The surface this nanobody covers joins helices, a stretch of strand and nearby loops, mixing aromatic side chains with charged ones. It belongs to a DNA repair protein from Allopontixanthobacter, possibly a single domain of it. Nothing here was tested in the lab: the structures and all effects on binding are a model's predictions.

Target: MPLADPRFLTFVRSHFENAREERLHVTYLDSAGHYLADETLATGLTHCAATRARTLFAKAMAADAKGFILAHNHPSGICRPSEDDIRSTDRVRHLAAALDIPLIDHLIVTTAHIYSMQSGRLL

Starting nanobody: QVQLQESGGGLVQAGGSLTLSCAVSGLTGSSNIVGWFRQAPGKEREFVAAIHIFFDQTYYTDSVKGRFTISRDNAKNTVFLQMNSLKPEDTAVYYCAAPRQANVKLAPRPEMYNYWGQGTQVTVSS

Predicted complex (target, then binder):
């Protein structure tokens, strides 16, 4: 249960400190929800997660991941998903389900807040 | 960019204790695993211990379990290696290191580490 671990949100925020452009980050987890690996998948581009799906799942398989959490920042400070965020996340969720490596959540990070796309709420 | 600097090495009698420090900077956008390795004369670098600085997940080689403790400060800019019950076999140059990308299964492998400190000598006299 990585979202129940208060250290996880601190860890996620650390990847976006001083970021002036959007970054897409992934954390890979084992079956118990413990950390395995993490990576920045994209930097400096307006990217949906789906355009990086091949790399995302190749790295998930290399890490023997049993699930993963996506995060990206909005430098604008708007802590809500865009329409492209929603579509991209939905496509990745379907691919993840087909590969039996579920997307646990997609987090949107701003200086002030973190928004969970899975729950539809600020954390 | 990642920079690592060890300190705290020295000469100690067998059975004694010593604490090594690794000052870490530049980890933003890179791995959050810091490892300690050591190299005795004529030997290859060997893994000692590693820590994920956010989750406090720790890993040790068998020969140091129960004697060595890896930890970090709350600011996450210093990693410590507390070495107790030191033996002459622990004599080596100790290095801290960080990989560019973190994978806990590969933390013991020195070839996975991209950034290395200069090393600090630990000498354990009999």
């Amino acid at each position: 249960m990585p979202l129940a671990d208060p250290r996880f949100l601190t860890f996620v925020r650390s990847h976006f400190e001083n970021a002036r452009e959007e970054r897409l980050h992934v954390t890979y987890l084992d079956s118990a929800g413990h950390y395995l690996a993490d990576e920045t998948l994209a930097t400096g581009l307006t990217h949906c997660a789906a355009t990086r799906a091949r790399t995302l799942f190749a790295k998930a398989m290399a890490a023997d991941a049993k699930g993963f959490i996506l995060a990206h920042n909005h430098p604008s400070g708007i802590c809500r998903p865009s329409e492209d965020d929603i579509r991209s996340t939905d496509r990745v969720r379907h691919l993840a389900a087909a590969l039996d490596i579920p997307l646990i959540d997609h987090l949107i990070v701003t200086t002030a807040h973190i928004y969970s796309m899975q729950s539809g709420r600020l954390l | 960019q990642v920079q690592l600097q060890e300190s705290g090495g020295g000469l100690v009698q067998a059975g004694g204790s010593l604490t090594l420090s690794c000052a870490v900077s530049g980890l933003t956008g890179s791995s959050n695993i810091v490892g300690w390795f050591r190299q005795a004369p004529g030997k290859e670098r060997e893994f000692v211990a590693a820590i994920h600085i956010f989750f406090d997940q720790t890993y040790y080689t068998d020969s140091v379990k129960g004697r060595f403790t890896i930890s970090r400060d709350n600011a996450k800019n210093t990693v410590f290696l507390q070495m107790n019950s030191l033996k002459p076999e622990d004599t080596a140059v100790y290095y801290c290191a960080a990989p560019r990308q973190a994978n806990v299964k590969l933390a013991p492998r020195p070839e996975m580490y991209n950034y290395w400190g200069q090393g600090t000598q630990v000498t354990v006299s009999s």

Numbering runs sequentially along each chain, and all mutations are in the binder. At the start, its CDR2 loop lies against the target's R7, F8, T10, F11, S14 and Y35, while CDR3 meets Y35, L36, A37, E39 and D64. Each variant is built on, and compared with, the best design so far.

Q: What do N32->M in CDR1 and F55->L in CDR2 do together?

A: The modelled interaction gets stronger, and both are kept. Leucine retains phenylalanine's packing against the target's F8, F11 and Y35, though it loses contact with R7. Position 32 stays peripheral, grazing the target's S14 and H15 instead of F11 and H15. A smaller hydrophobic side chain may suit the aromatic patch, but neither mutation can be credited alone.

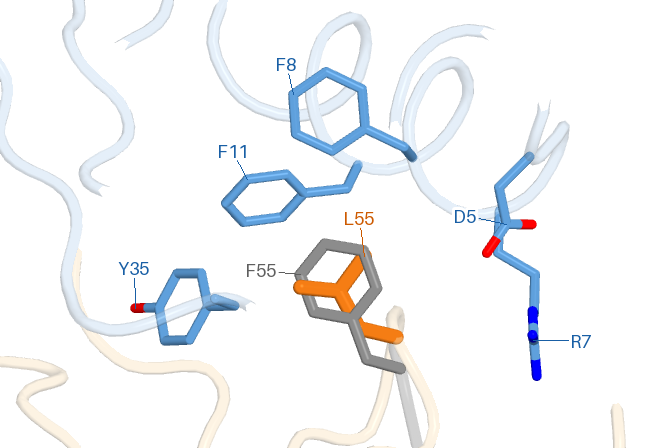
F55->L beside the target's D5, R7, F8, F11 and Y35, with the old side chain gray, the new one orange and target residues blue. Throughout, dashed lines are the polar contacts of just the one model drawn; the discussion ignores those that don't recur across predictions.

Q: How does G29->R in CDR1 fare with K105->F in CDR3?

A: This variant is a poorer predicted binder and is dropped. Where glycine only brushed the target's H15, arginine forms a salt bridge with E17 and a hydrogen bond to the backbone of S14. Phenylalanine, however, gives up lysine's salt bridge with the target's D64 and hydrogen bond to the A63 backbone, and hardly reaches L36. That loss plausibly outweighs the gain.

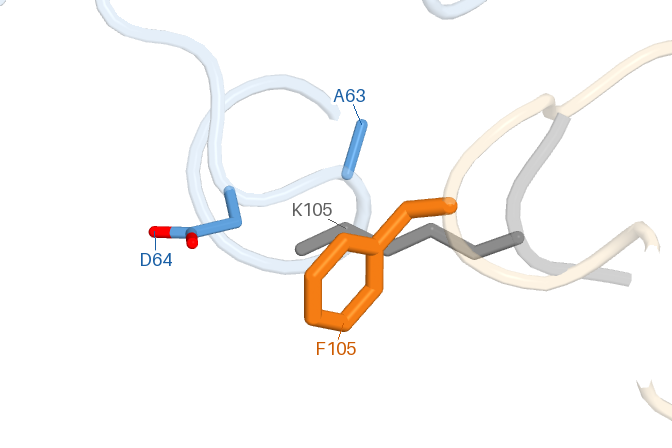
K105->F with the target's A63 and D64.

Q: What happens with Q101->K in CDR3?

A: It is expected to help, and it stays. Glutamine made only glancing contact with the target's E39, whereas lysine forms a salt bridge with it. The paired charges probably more than repay the binder's N103 losing its packing on the target's A37.

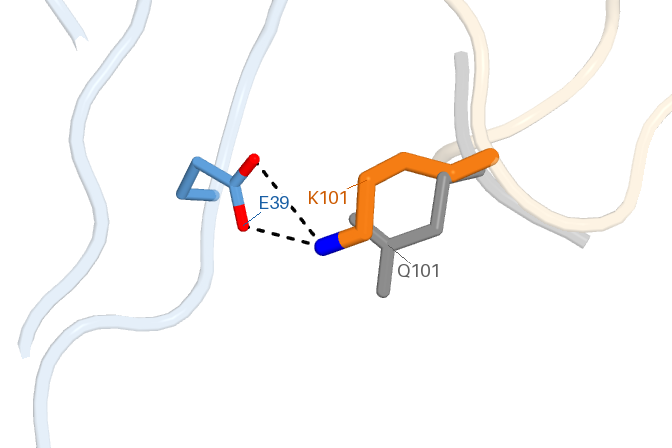
Q101->K with the target's E39.

Q: What about N103->L, further along CDR3?

A: The modelled interaction gets weaker, so asparagine remains. It lightly touched the target's L36 and A37, while leucine rests against A63. These contacts give no clear reason for the decline.

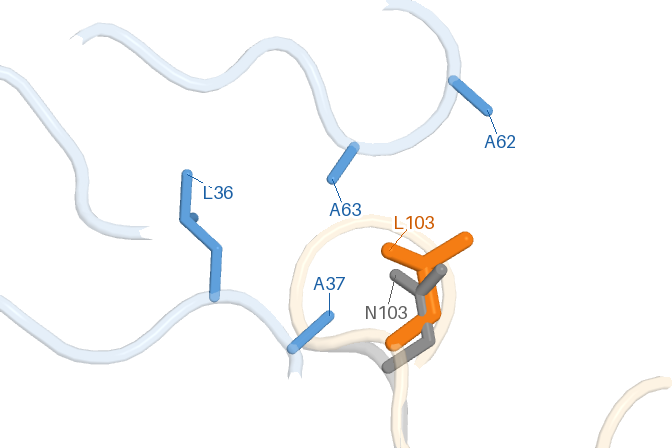
N103->L with the target's L36, A37, A62 and A63.

Q: And K101->N combined with N103->W?

A: The pair is expected to hurt badly and is discarded. The model finds no reliable placement for the binder, so new contacts cannot be described. Asparagine lacks the charge that paired with the target's E39, and tryptophan may be too bulky beside L36 and A37. Either or both could be responsible.

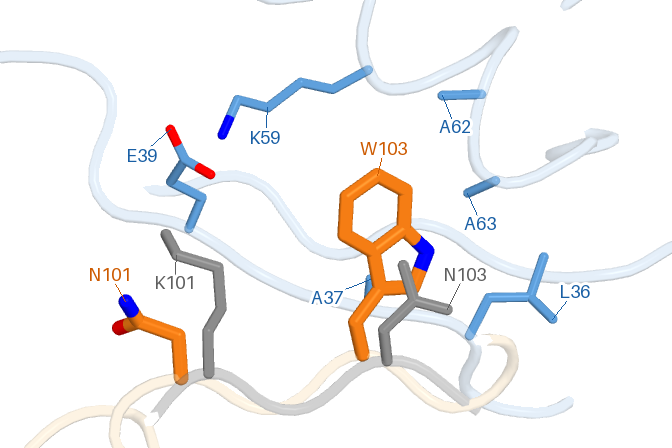
K101->N and N103->W with the target's L36, A37, E39, K59, A62 and A63.

Q: What does A107->L in CDR3 do?

A: It gives a better predicted binder and is carried forward. Neither side chain touches the target consistently, so contacts do not explain this. Leucine might help support the shape of the loop.

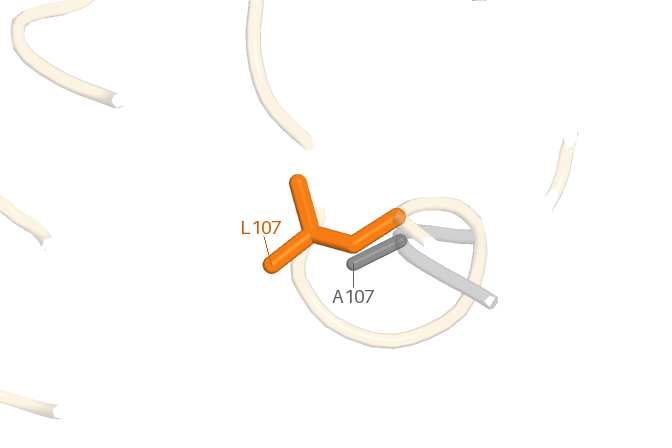
A107->L, with no target residue close enough to be drawn.

Q: How does Q57->N in CDR2 compare?

A: Predicted binding is about the same, and glutamine stays. It lies against the target's H34 and Y35 and hydrogen-bonds to the Y35 backbone, while the shorter asparagine just skims Y35. The binder's K101 gains packing on the target's E39, which may offset the loss.

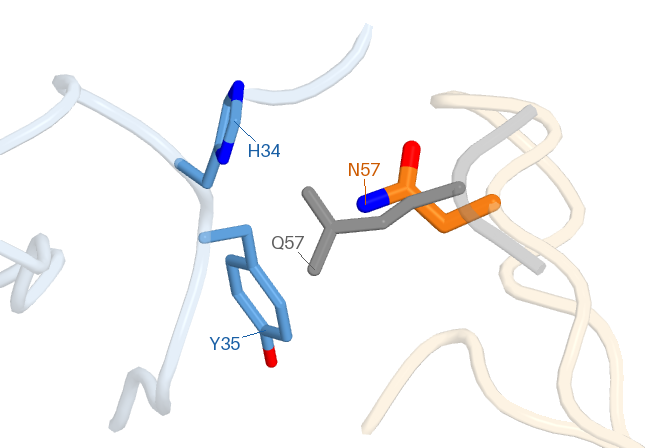
Q57->N with the target's H34 and Y35.

Q: What does N103->L do now that L107 is present?

A: This time the modelled interaction gets stronger, and leucine is kept. It again settles on the target's A63, replacing asparagine's faint contacts with L36, A37, A62 and A63. The binder's K101 also packs against the target's E39, and its K105 hydrogen-bonds to the A62 backbone. Only position 107 differs from the earlier attempt, which suggests that leucine's value depends on how the rest of CDR3 is held.

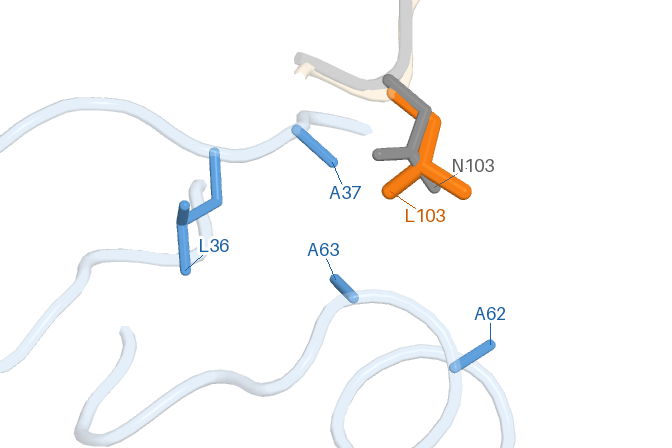
N103->L with the target's L36, A37, A62 and A63.

Q: What follows from reversing a CDR3 charge with E111->R?

A: The modelled interaction is essentially unchanged, and the mutation is not adopted. Neither residue makes lasting contact with the target, so charge here probably matters little. The binder's K101 loses its packing on the target's E39 without evident cost.

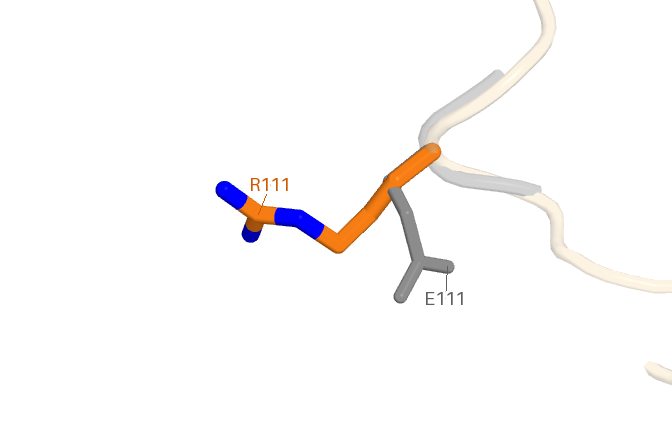
E111->R, with no target residue close enough to be drawn.

Q: How does L55->W in CDR2 fare?

A: The variant is expected to be a much weaker binder and is dropped. Tryptophan keeps leucine's contacts with the target's F8, F11 and Y35 and adds R7, T27 and L29. Touching more need not mean fitting better: the large, rigid ring may crowd a site that accommodates leucine or phenylalanine.

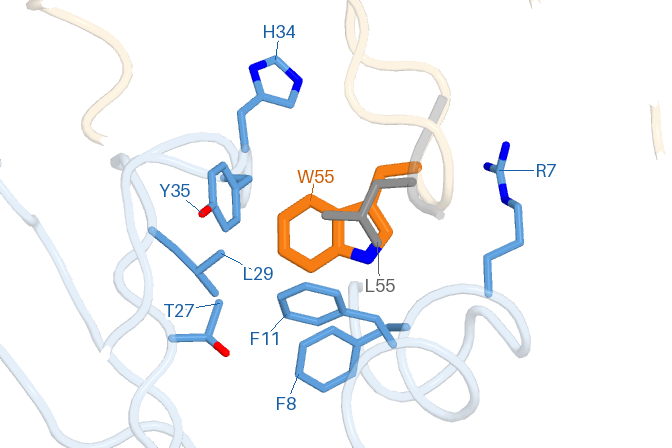
L55->W among the target's R7, F8, F11, T27, L29, H34 and Y35.

Q: What do S31->I and M32->V do in CDR1?

A: Together they are expected to help, and both are kept. Position 31 has no persistent target contact before or after, and valine lies against the target's F11 as methionine did. Elsewhere, the binder's L55 trades the target's F11 for R7, and its A102 gains contact with Y35. The branched side chains may subtly reposition the loops, but their contributions cannot be separated.

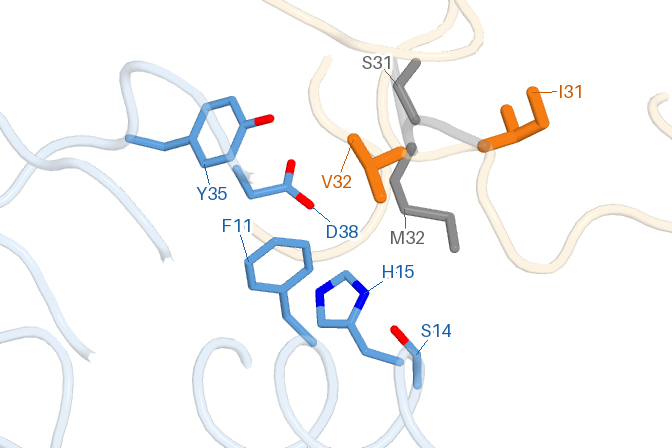
S31->I and M32->V with the target's F11, S14, H15, Y35 and D38.

Q: What happens with L103->K in CDR3?

A: The result is a poorer predicted binder, so leucine stays. Lysine leaves the target's A63 and only grazes L36, A37 and E39, forming no salt bridge. The binder's K101 and A102 also lose their packing on the target's E39 and Y35, respectively. Another positive charge seems to unsettle the loop without finding a partner.

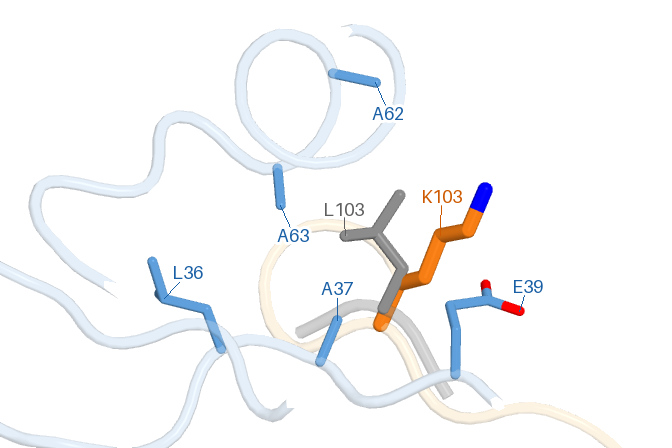
L103->K with the target's L36, A37, E39, A62 and A63.

Q: What about F54->V in CDR2?

A: The modelled interaction gets weaker, and the variant is set aside. Phenylalanine spans T10, F11 and S14 on the target's helix, but valine reaches only F11. It is probably too short to cover this surface.

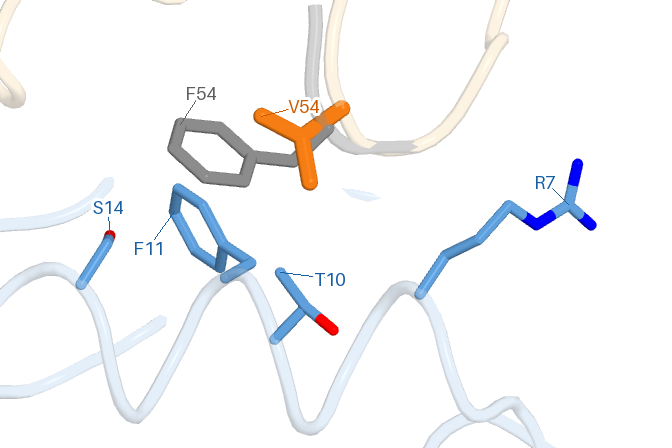
F54->V with the target's R7, T10, F11 and S14.

Q: How do L55->A and Y59->W work together in CDR2?

A: Predicted binding is far weaker, and neither is kept. Alanine loses leucine's packing on the target's R7, F8 and Y35, along with the backbone hydrogen bond to R7. Tryptophan, like tyrosine, merely brushes the target's Y35. The binder's R72 also comes near the target's R7, where like charges may repel. The vacated patch is the likeliest cause, though the mutations were not tried separately.

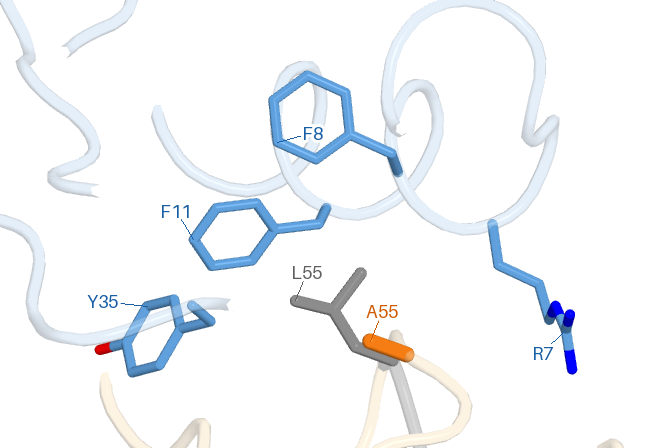
L55->A with the target's R7, F8, F11 and Y35.

Q: What does F54->M do?

A: It makes little difference to predicted binding, so phenylalanine remains. Methionine covers the same target residues, T10, F11 and S14, while the binder's L55 gains contact with F11 and its V32 loses it. Alongside the valine result, this suggests that reach matters more here than an aromatic ring.

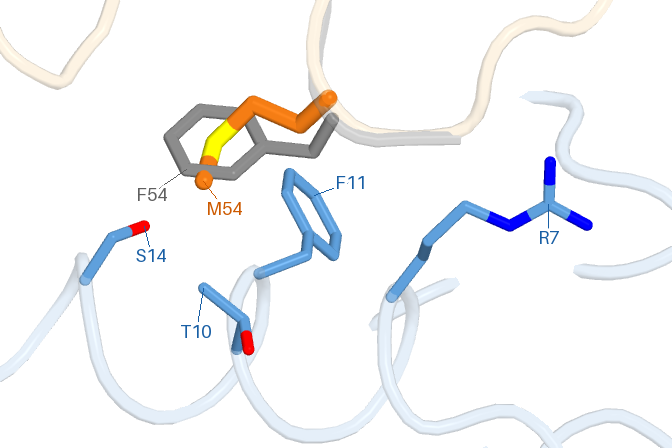
F54->M with the target's R7, T10, F11 and S14.

The best design overall carries S31->I, N32->V, F55->L, Q101->K, N103->L and A107->L. It is expected to be a much stronger binder than the starting nanobody, and its interface is modelled with confidence.

Final nanobody: QVQLQESGGGLVQAGGSLTLSCAVSGLTGSIVIVGWFRQAPGKEREFVAAIHIFLDQTYYTDSVKGRFTISRDNAKNTVFLQMNSLKPEDTAVYYCAAPRKALVKLLPRPEMYNYWGQGTQVTVSS

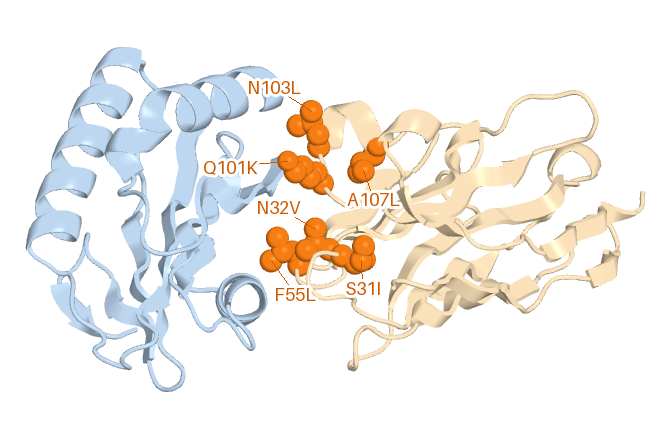
The final complex, with the target pale blue, the binder pale orange and side chains that differ from the start as orange spheres.

The predictions favor hydrophobic cover for the target's aromatic patch at F8, F11 and Y35. Binder position 54 needs a far-reaching side chain such as phenylalanine or methionine, and 55 suits a medium-sized one such as leucine, with V32, H52 and A102 packing around them. Binder V104 pairs backbone to backbone with the target's L36, and D56 forms a salt bridge with R7, though neither was varied.

They also favor lysines at binder positions 101 and 105, facing the target's E39 and D64, and leucine at 103 against A63 when L107 is present. Binder positions 57 and 111 tolerate the changes tried. The things to avoid are tryptophan at 55, valine at 54, lysine at 103 and, judging from paired mutations, alanine at 55, tryptophan at 103 or the loss of either salt-bridging lysine.